# Nanobody replacements against the relaxosome protein TraY

The target is the relaxosome protein TraY from Gammaproteobacteria: MRRMTTRPALGPCVSFKLDEDTHLKLVNAKERSGRSKAGEVVLRVKDHLLRYPDFYPTVTYKSVSFGPVVMARFDEDTNKKLIAAKNKSNRSKSHEVYLRLKAHLFEFPDFYSSEVEVIRRSVSET

The starting nanobody, numbered sequentially along its chain: QVQLQESGGGLVQAGGSLRLSCAASGNRRSIAVLGWYRQAPGKEREFVAAISRRGSIEYADSVKGRFTISRDNAKNTVYLQMNSLKPEDTAVYYCASTSVGYWGQGTQVTVSS

Predicted complex (target, then binder):
Amino acid sequence: MRRMTTRPALGPCVSFKLDEDTHLKLVNAKERSGRSKAGEVVLRVKDHLLRYPDFYPTVTYKSVSFGPVVMARFDEDTNKKLIAAKNKSNRSKSHEVYLRLKAHLFEFPDFYSSEVEVIRRSVSET
Amino acid sequence: QVQLQESGGGLVQAGGSLRLSCAASGNRRSIAVLGWYRQAPGKEREFVAAISRRGSIEYADSVKGRFTISRDNAKNTVYLQMNSLKPEDTAVYYCASTSVGYWGQGTQVTVSS
Repeated sequence: MRRMTTRPALGPCVSFKLDEDTHLKLVNAKERSGRSKAGEVVLRVKDHLLRYPDFYPTVTYKSVSFGPVVMARFDEDTNKKLIAAKNKSNRSKSHEVYLRLKAHLFEFPDFYSSEVEVIRRSVSET
Repeated sequence: QVQLQESGGGLVQAGGSLRLSCAASGNRRSIAVLGWYRQAPGKEREFVAAISRRGSIEYADSVKGRFTISRDNAKNTVYLQMNSLKPEDTAVYYCASTSVGYWGQGTQVTVSS
């Protein structure tokens, strides 16, 4: 039997900096979606982990030294997947999130929770 | 398993044009974002252009206004139209599945002055 709690099951906070271009894309996306910046990050990273359990980009951008700081907390399942991915890639957790967010914003300038389900079903039906 | 097959390279005089093609196959996620990279002898491989299945496009500054990337989703083929070619564009051009790190074998583009 699953125990119910009064607060969400949250993983540790992940904090990272964004380059100017990625931050602009994130802000524009969140303004159109109506989510918080953190909410946009969580949704997109969760989706990216589903699409790419292991992520081997052709370009591995370095961690950003200066820029806006973004923080996000992931649910337990997403956090487990993120830790597995970062261990396999030999990246830090924050670097893993950064790279995945950057890639996701390029592929999906706008992203909605219904788009996640539609994308899954449309690809399987077409 | 993704497969990428480039074609369309060759020798062309400065100011000329070439159109590169990349036929891609693989699962839908491995070919969702395709791009072109190039490597001149003795230099690092550099980004040229990328396109997503949804139509998002990005260019390197050095090729903006001269190169055009496009994609035919029905054929899973990406094209790079290269106009106003310069000797500095001489390189092996690679098609890439940018999210999974697969590269084609490359096609030589040589621009003579």

All structures and binding outcomes here are computer predictions, not measurements.

## Trial 1: R to F at position 29, R to Q at position 54

The binder's R29, in CDR1, lies against target R51 and Y52, while R54, in CDR2, touches target F108 and forms a salt bridge with E115. The modelled interface improves, and both replacements are carried forward.

F29 keeps the old contacts, including a backbone hydrogen bond to Y52, and reaches target I119. Q54 retains F108 but loses the salt bridge. Removing a positive charge beside target R51 may help, though the two effects cannot be separated.

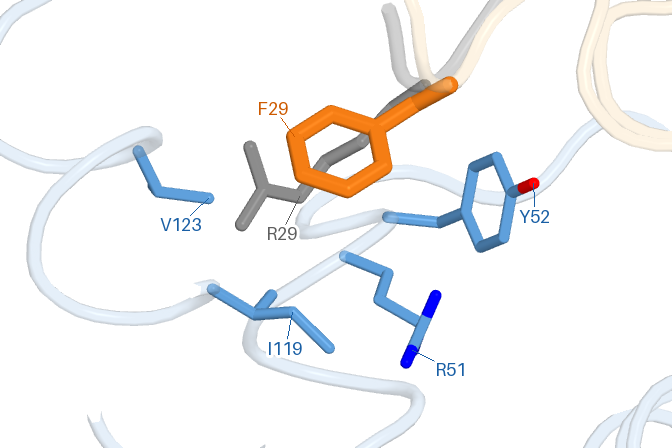
R to F at position 29 near R51, Y52 and I119, with the old side chain gray, the new one orange and target residues blue. Each close-up shows one of several predicted models, with close polar atoms joined by dashes; the description keeps to bonds found in a majority of the models.

## Trial 2: F to R at position 29, S to W at position 99

The binder's F29 contacts target R51, Y52 and I119. In CDR3, S99 touches target Y52 and F55 and shares a backbone hydrogen bond with Y56. This pair scores below the best design so far.

W99 adds target P57 and A103, while R29 loses I119. The restored charge, the bulky ring or both could be responsible.

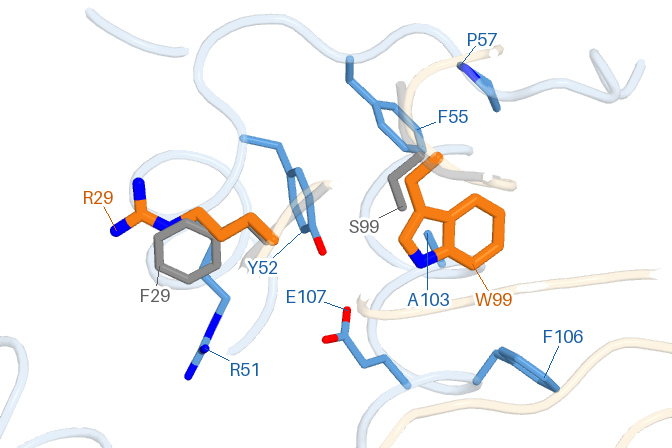
S to W at position 99 and F to R at position 29, with target R51, Y52, F55 and A103.

## Trial 3: E to Q at position 58, S to M at position 99

In CDR2, the binder's E58 touches target F106 and sits near the similarly charged D21. Binder S99 meets target Y52, F55 and the Y56 backbone. Predicted affinity rises, and both replacements stay.

Q58 keeps F106 without the charge repulsion. M99 gives up the Y56 hydrogen bond but extends to target A103, plausibly filling a hydrophobic space that serine leaves open. Either change could supply the gain.

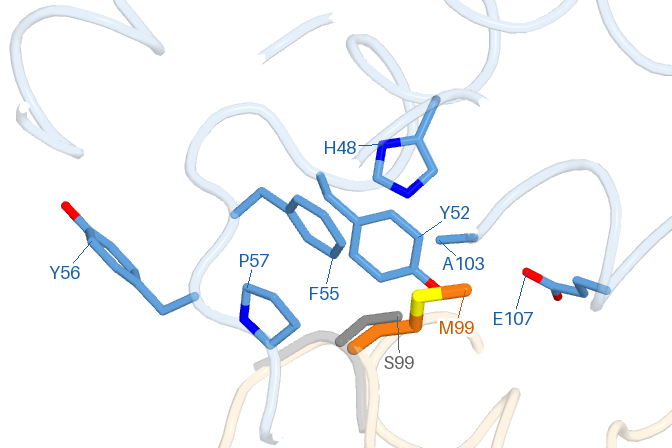
S to M at position 99, with target Y52, F55 and A103.

## Trial 4: S to I at position 56

The binder's S56, in CDR2, touches target F106 and hydrogen-bonds to its backbone. The modelled interface deteriorates.

I56 contacts target F106 and P109 but has no hydroxyl to make that bond, and binder Q54 loses target F108. The small polar side chain seems more useful here than extra hydrophobic surface.

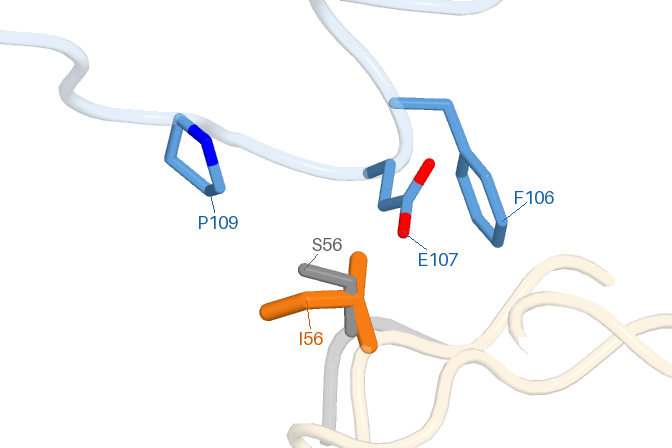
S to I at position 56, with target F106 and P109.

## Trial 5: S to N at position 52, T to M at position 98

The binder's S52, in CDR2, rests against target E107, and T98, in CDR3, makes a backbone hydrogen bond with target T58. The variant scores below the best design so far.

M98 preserves its bond and N52 gains one to the E107 backbone. However, binder S56 loses its hold on target F106, and framework Y37 fits less closely against target T58. The larger side chains may be displacing their neighbours.

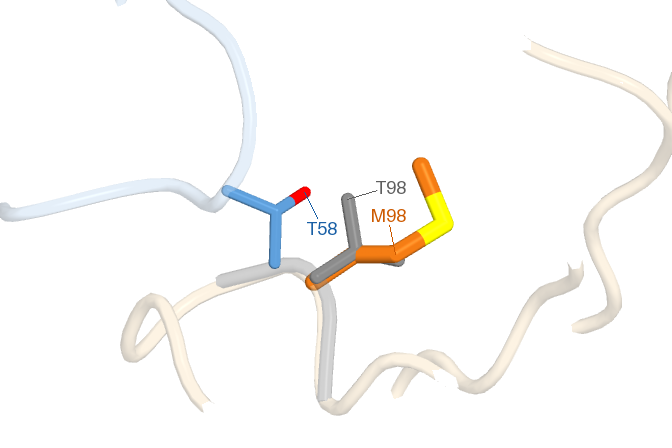
T to M at position 98, with target T58.

## Trial 6: F to R at position 29, M to S at position 99

The binder's F29 lies against target R51 and Y52, and M99 against Y52, F55 and A103. Predicted affinity falls sharply.

R29 adds a hydrogen bond to the R51 backbone, but S99 retains only Y52, and binder G101 loses its backbone bond with target Y56. The two hydrophobic side chains appear important, at least as a pair.

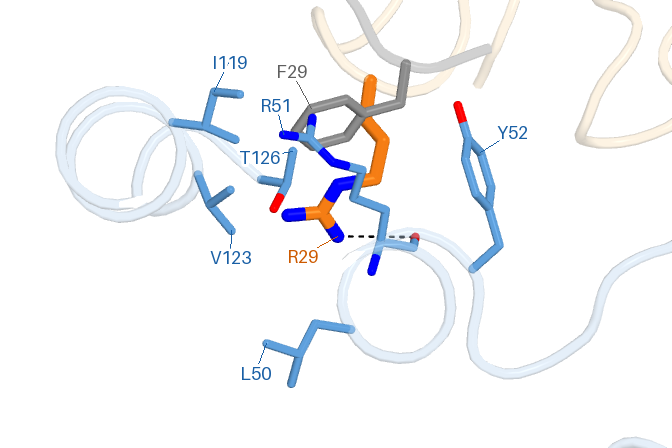
F to R at position 29, with target R51 and Y52.

## Trial 7: T to V at position 98

The binder's T98 bonds to target T58 through the backbones of both residues. The replacement scores above the best design so far and is kept.

V98 makes the same bond, so the contacts do not explain the gain. Valine keeps threonine's branched shape while exchanging a hydroxyl for a methyl group, which may suit the loop's conformation.

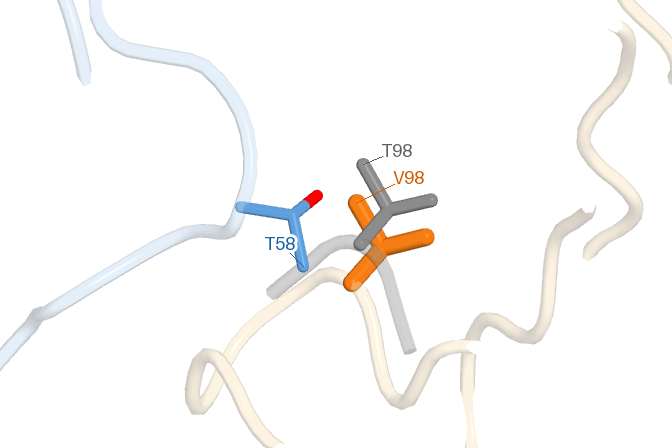
T to V at position 98, with target T58.

## Trial 8: R to L at position 28, S to G at position 52

In CDR1, the binder's R28 only grazes target I119, while S52 contacts target E107. The modelled interface deteriorates.

L28 finds no stable partner, G52 merely brushes target F106, and binder S56 loses a contact with target P109. Losing the E107 contact and loosening CDR2 with glycine could both be costly, but position 28 may also contribute.

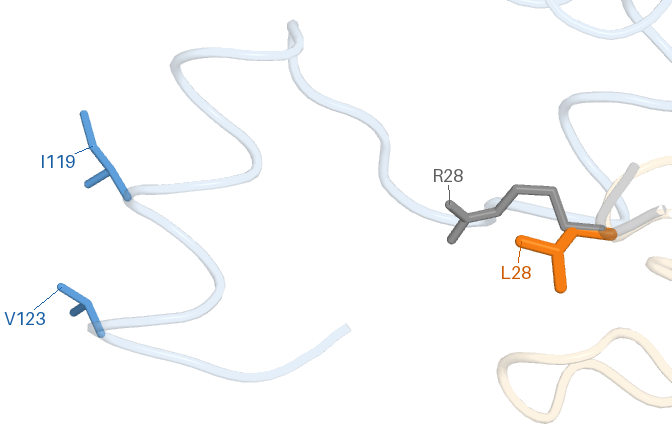
R to L at position 28, with target I119 and V123.

## Trial 9: V to L at position 33, I to F at position 57

The binder's V33, in CDR1, touches target F106 and E107, whereas I57, in CDR2, only skims F106. Together, the replacements score below the best design so far.

L33 loses E107, and F57 remains marginal. Valine's compact shape may fit better, although neither change is tested alone.

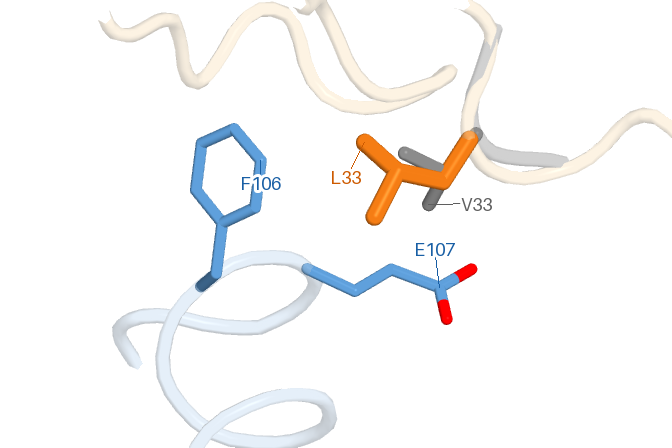
V to L at position 33, with target F106 and E107.

## Trial 10: M to R at position 99

The binder's M99 sits among target Y52, F55 and A103. With arginine, predicted affinity falls steeply.

R99 keeps those partners and even hydrogen-bonds to the A103 backbone, while binder A50 and S56 lose target F106 and P109, respectively. One new bond probably cannot repay the cost of putting a charge in hydrophobic surroundings.

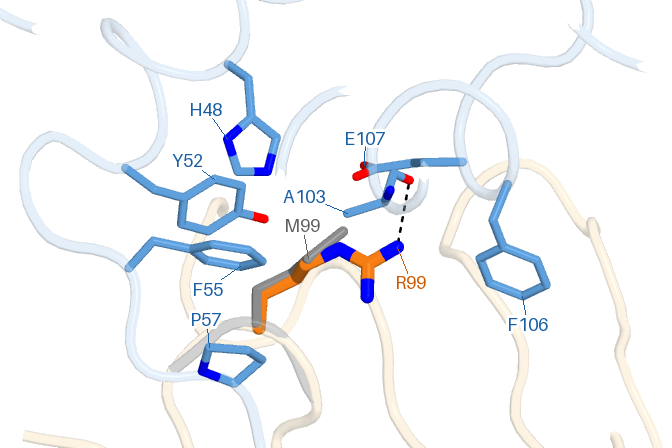
M to R at position 99, with target Y52, F55 and A103.

## Trial 11: A to N at position 32

The binder's A32, in CDR1, makes only faint contact with target Y52 and E107. The variant scores far below the best design so far.

N32 brushes the same residues and target R51, which hardly explains such a loss. There may be too little room for a larger, polar side chain.

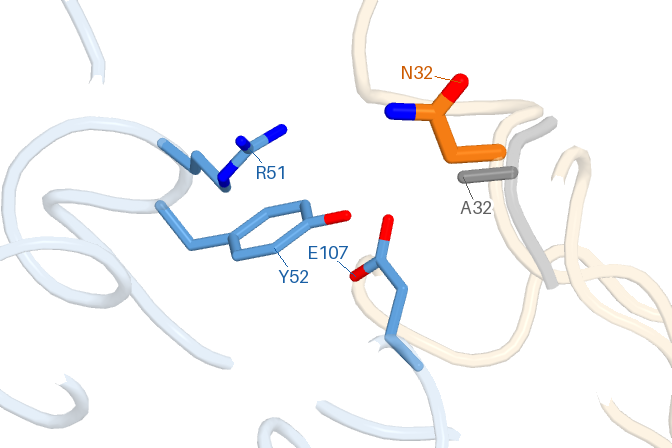
A to N at position 32, with target R51, Y52 and E107.

## Trial 12: I to V at position 51, S to P at position 97

The binder's I51, in CDR2, lightly touches target F106, and S97, in CDR3, grazes target T58. The modelled interface deteriorates markedly.

V51 has no lasting target contact. Binder P97 and V100 gain backbone hydrogen bonds to T58, but Y37 loses its bond to that residue and V100 leaves target Y52. Proline's rigid ring may reshape CDR3, though V51 could share responsibility.

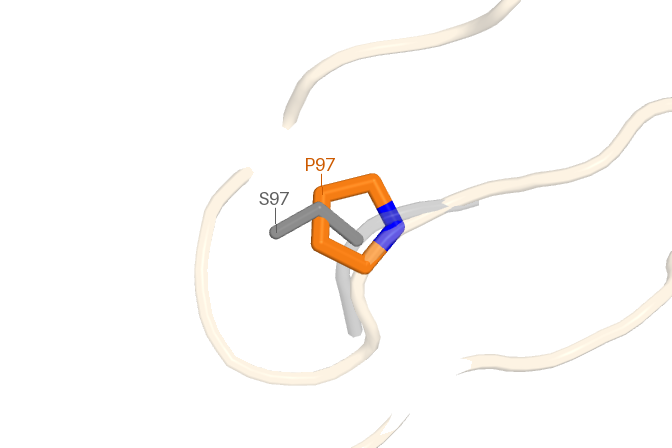
S to P at position 97, with no target residue close enough to draw.

## Trial 13: V to F at position 100

In CDR3, the binder's V100 leans against target Y52. Phenylalanine scores below the best design so far.

F100 gains no new partner, and binder F29 loses its backbone hydrogen bond to Y52. The ring may crowd a target residue that CDR1 and CDR3 share.

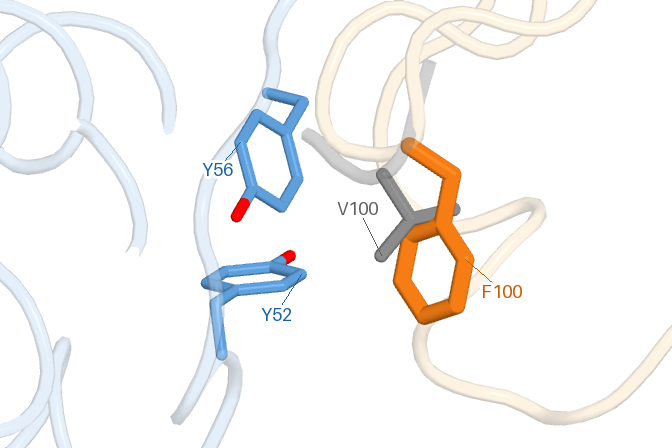
V to F at position 100, with target Y52 and Y56.

## Trial 14: M to F at position 99

The binder's M99 contacts target Y52, F55 and A103. Predicted affinity falls.

F99 keeps these and adds target E107, while binder S56 loses target P109. Hydrophobicity alone appears insufficient: a flexible chain may fit this space better than a rigid ring.

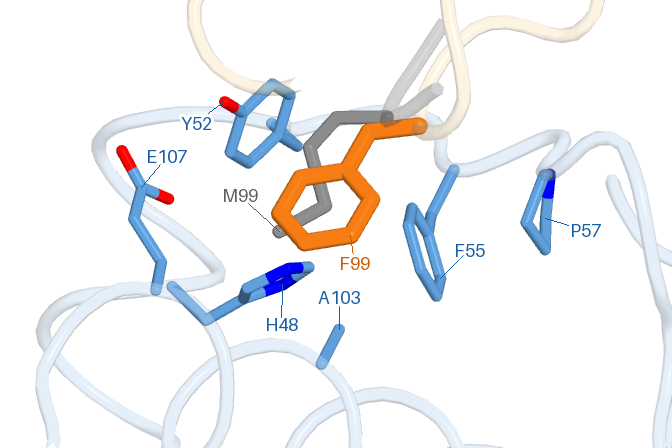
M to F at position 99, with target Y52, F55, A103 and E107.

## Trial 15: A to Q at position 50

The binder's A50, in CDR2, touches target F106. The modelled interface improves, and the replacement is retained.

Q50 has the same partner, and binder S56 loses target P109, so the contacts offer no clear explanation. The longer side chain may cover more of the F106 ring.

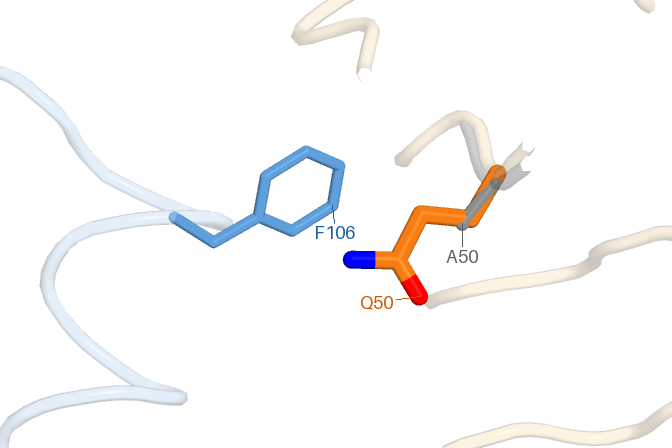
A to Q at position 50, with target F106.

## Trial 16: Q to F at position 50, M to V at position 99

The binder's Q50 meets target F106, while M99 spans target Y52, F55 and A103. This combination scores far below the best design so far.

F50 adds target V59, but binder Y37 loses V59 and Q58 loses F106. V99 no longer reaches A103. Crowding at position 50 and insufficient length at position 99 are both plausible causes.

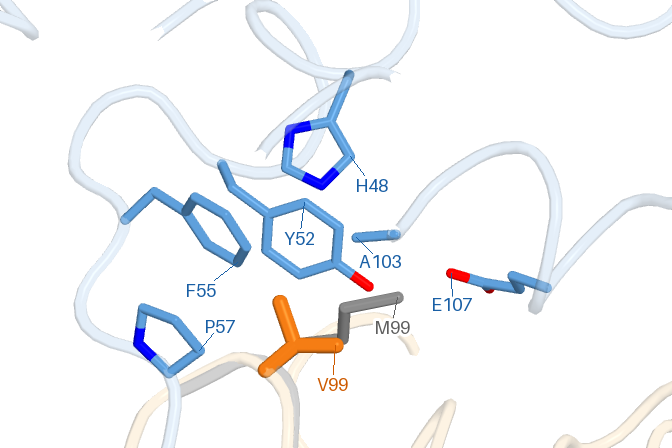
M to V at position 99, with target Y52, F55 and A103.

## The final design

The best design overall comes from trial 15 and scores far above the start, with a confidently predicted interface. It carries F29, Q50, Q54, Q58, V98 and M99.

Its sequence: QVQLQESGGGLVQAGGSLRLSCAASGNRFSIAVLGWYRQAPGKEREFVAQISRQGSIQYADSVKGRFTISRDNAKNTVYLQMNSLKPEDTAVYYCASVMVGYWGQGTQVTVSS

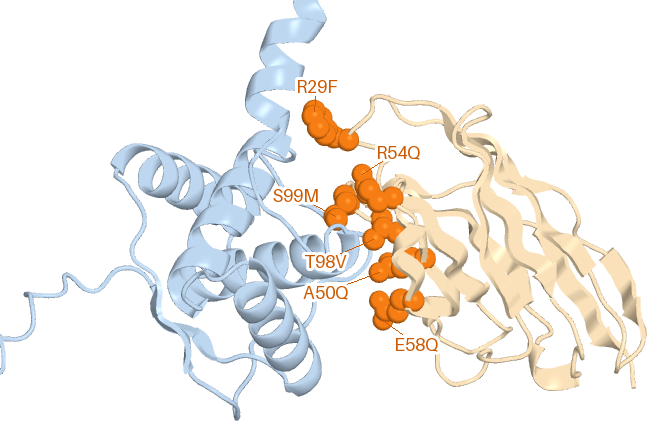
The final complex, with the target pale blue, the binder pale orange and side chains that differ from the start as orange spheres.

## What TraY wants from a binder

Around target Y52, the predictions favor hydrophobic side chains of the right size. Binder M99 reaches Y52, F55 and A103, and outperforms both arginine and phenylalanine. Valine is preferred to phenylalanine at position 100. F29 accompanies the best designs, although it is never tested alone.

Around target F106 to F108, the predictions favor uncharged, mostly polar binder residues: Q50, the hydrogen-bonding S56 and, on evidence from paired replacements, V33, S52, Q54 and Q58.

Along the target loop from Y56 to V59, the modelled interface rests on backbone hydrogen bonds from binder V98 and G101, supported by framework Y37 and W103.

The predictions argue against a positive charge at binder position 99, asparagine in place of the small A32, isolating S56 from its hydrogen-bonding role by making it hydrophobic and, less certainly, proline at position 97. They favor preserving the existing fit over adding bulk for one more contact.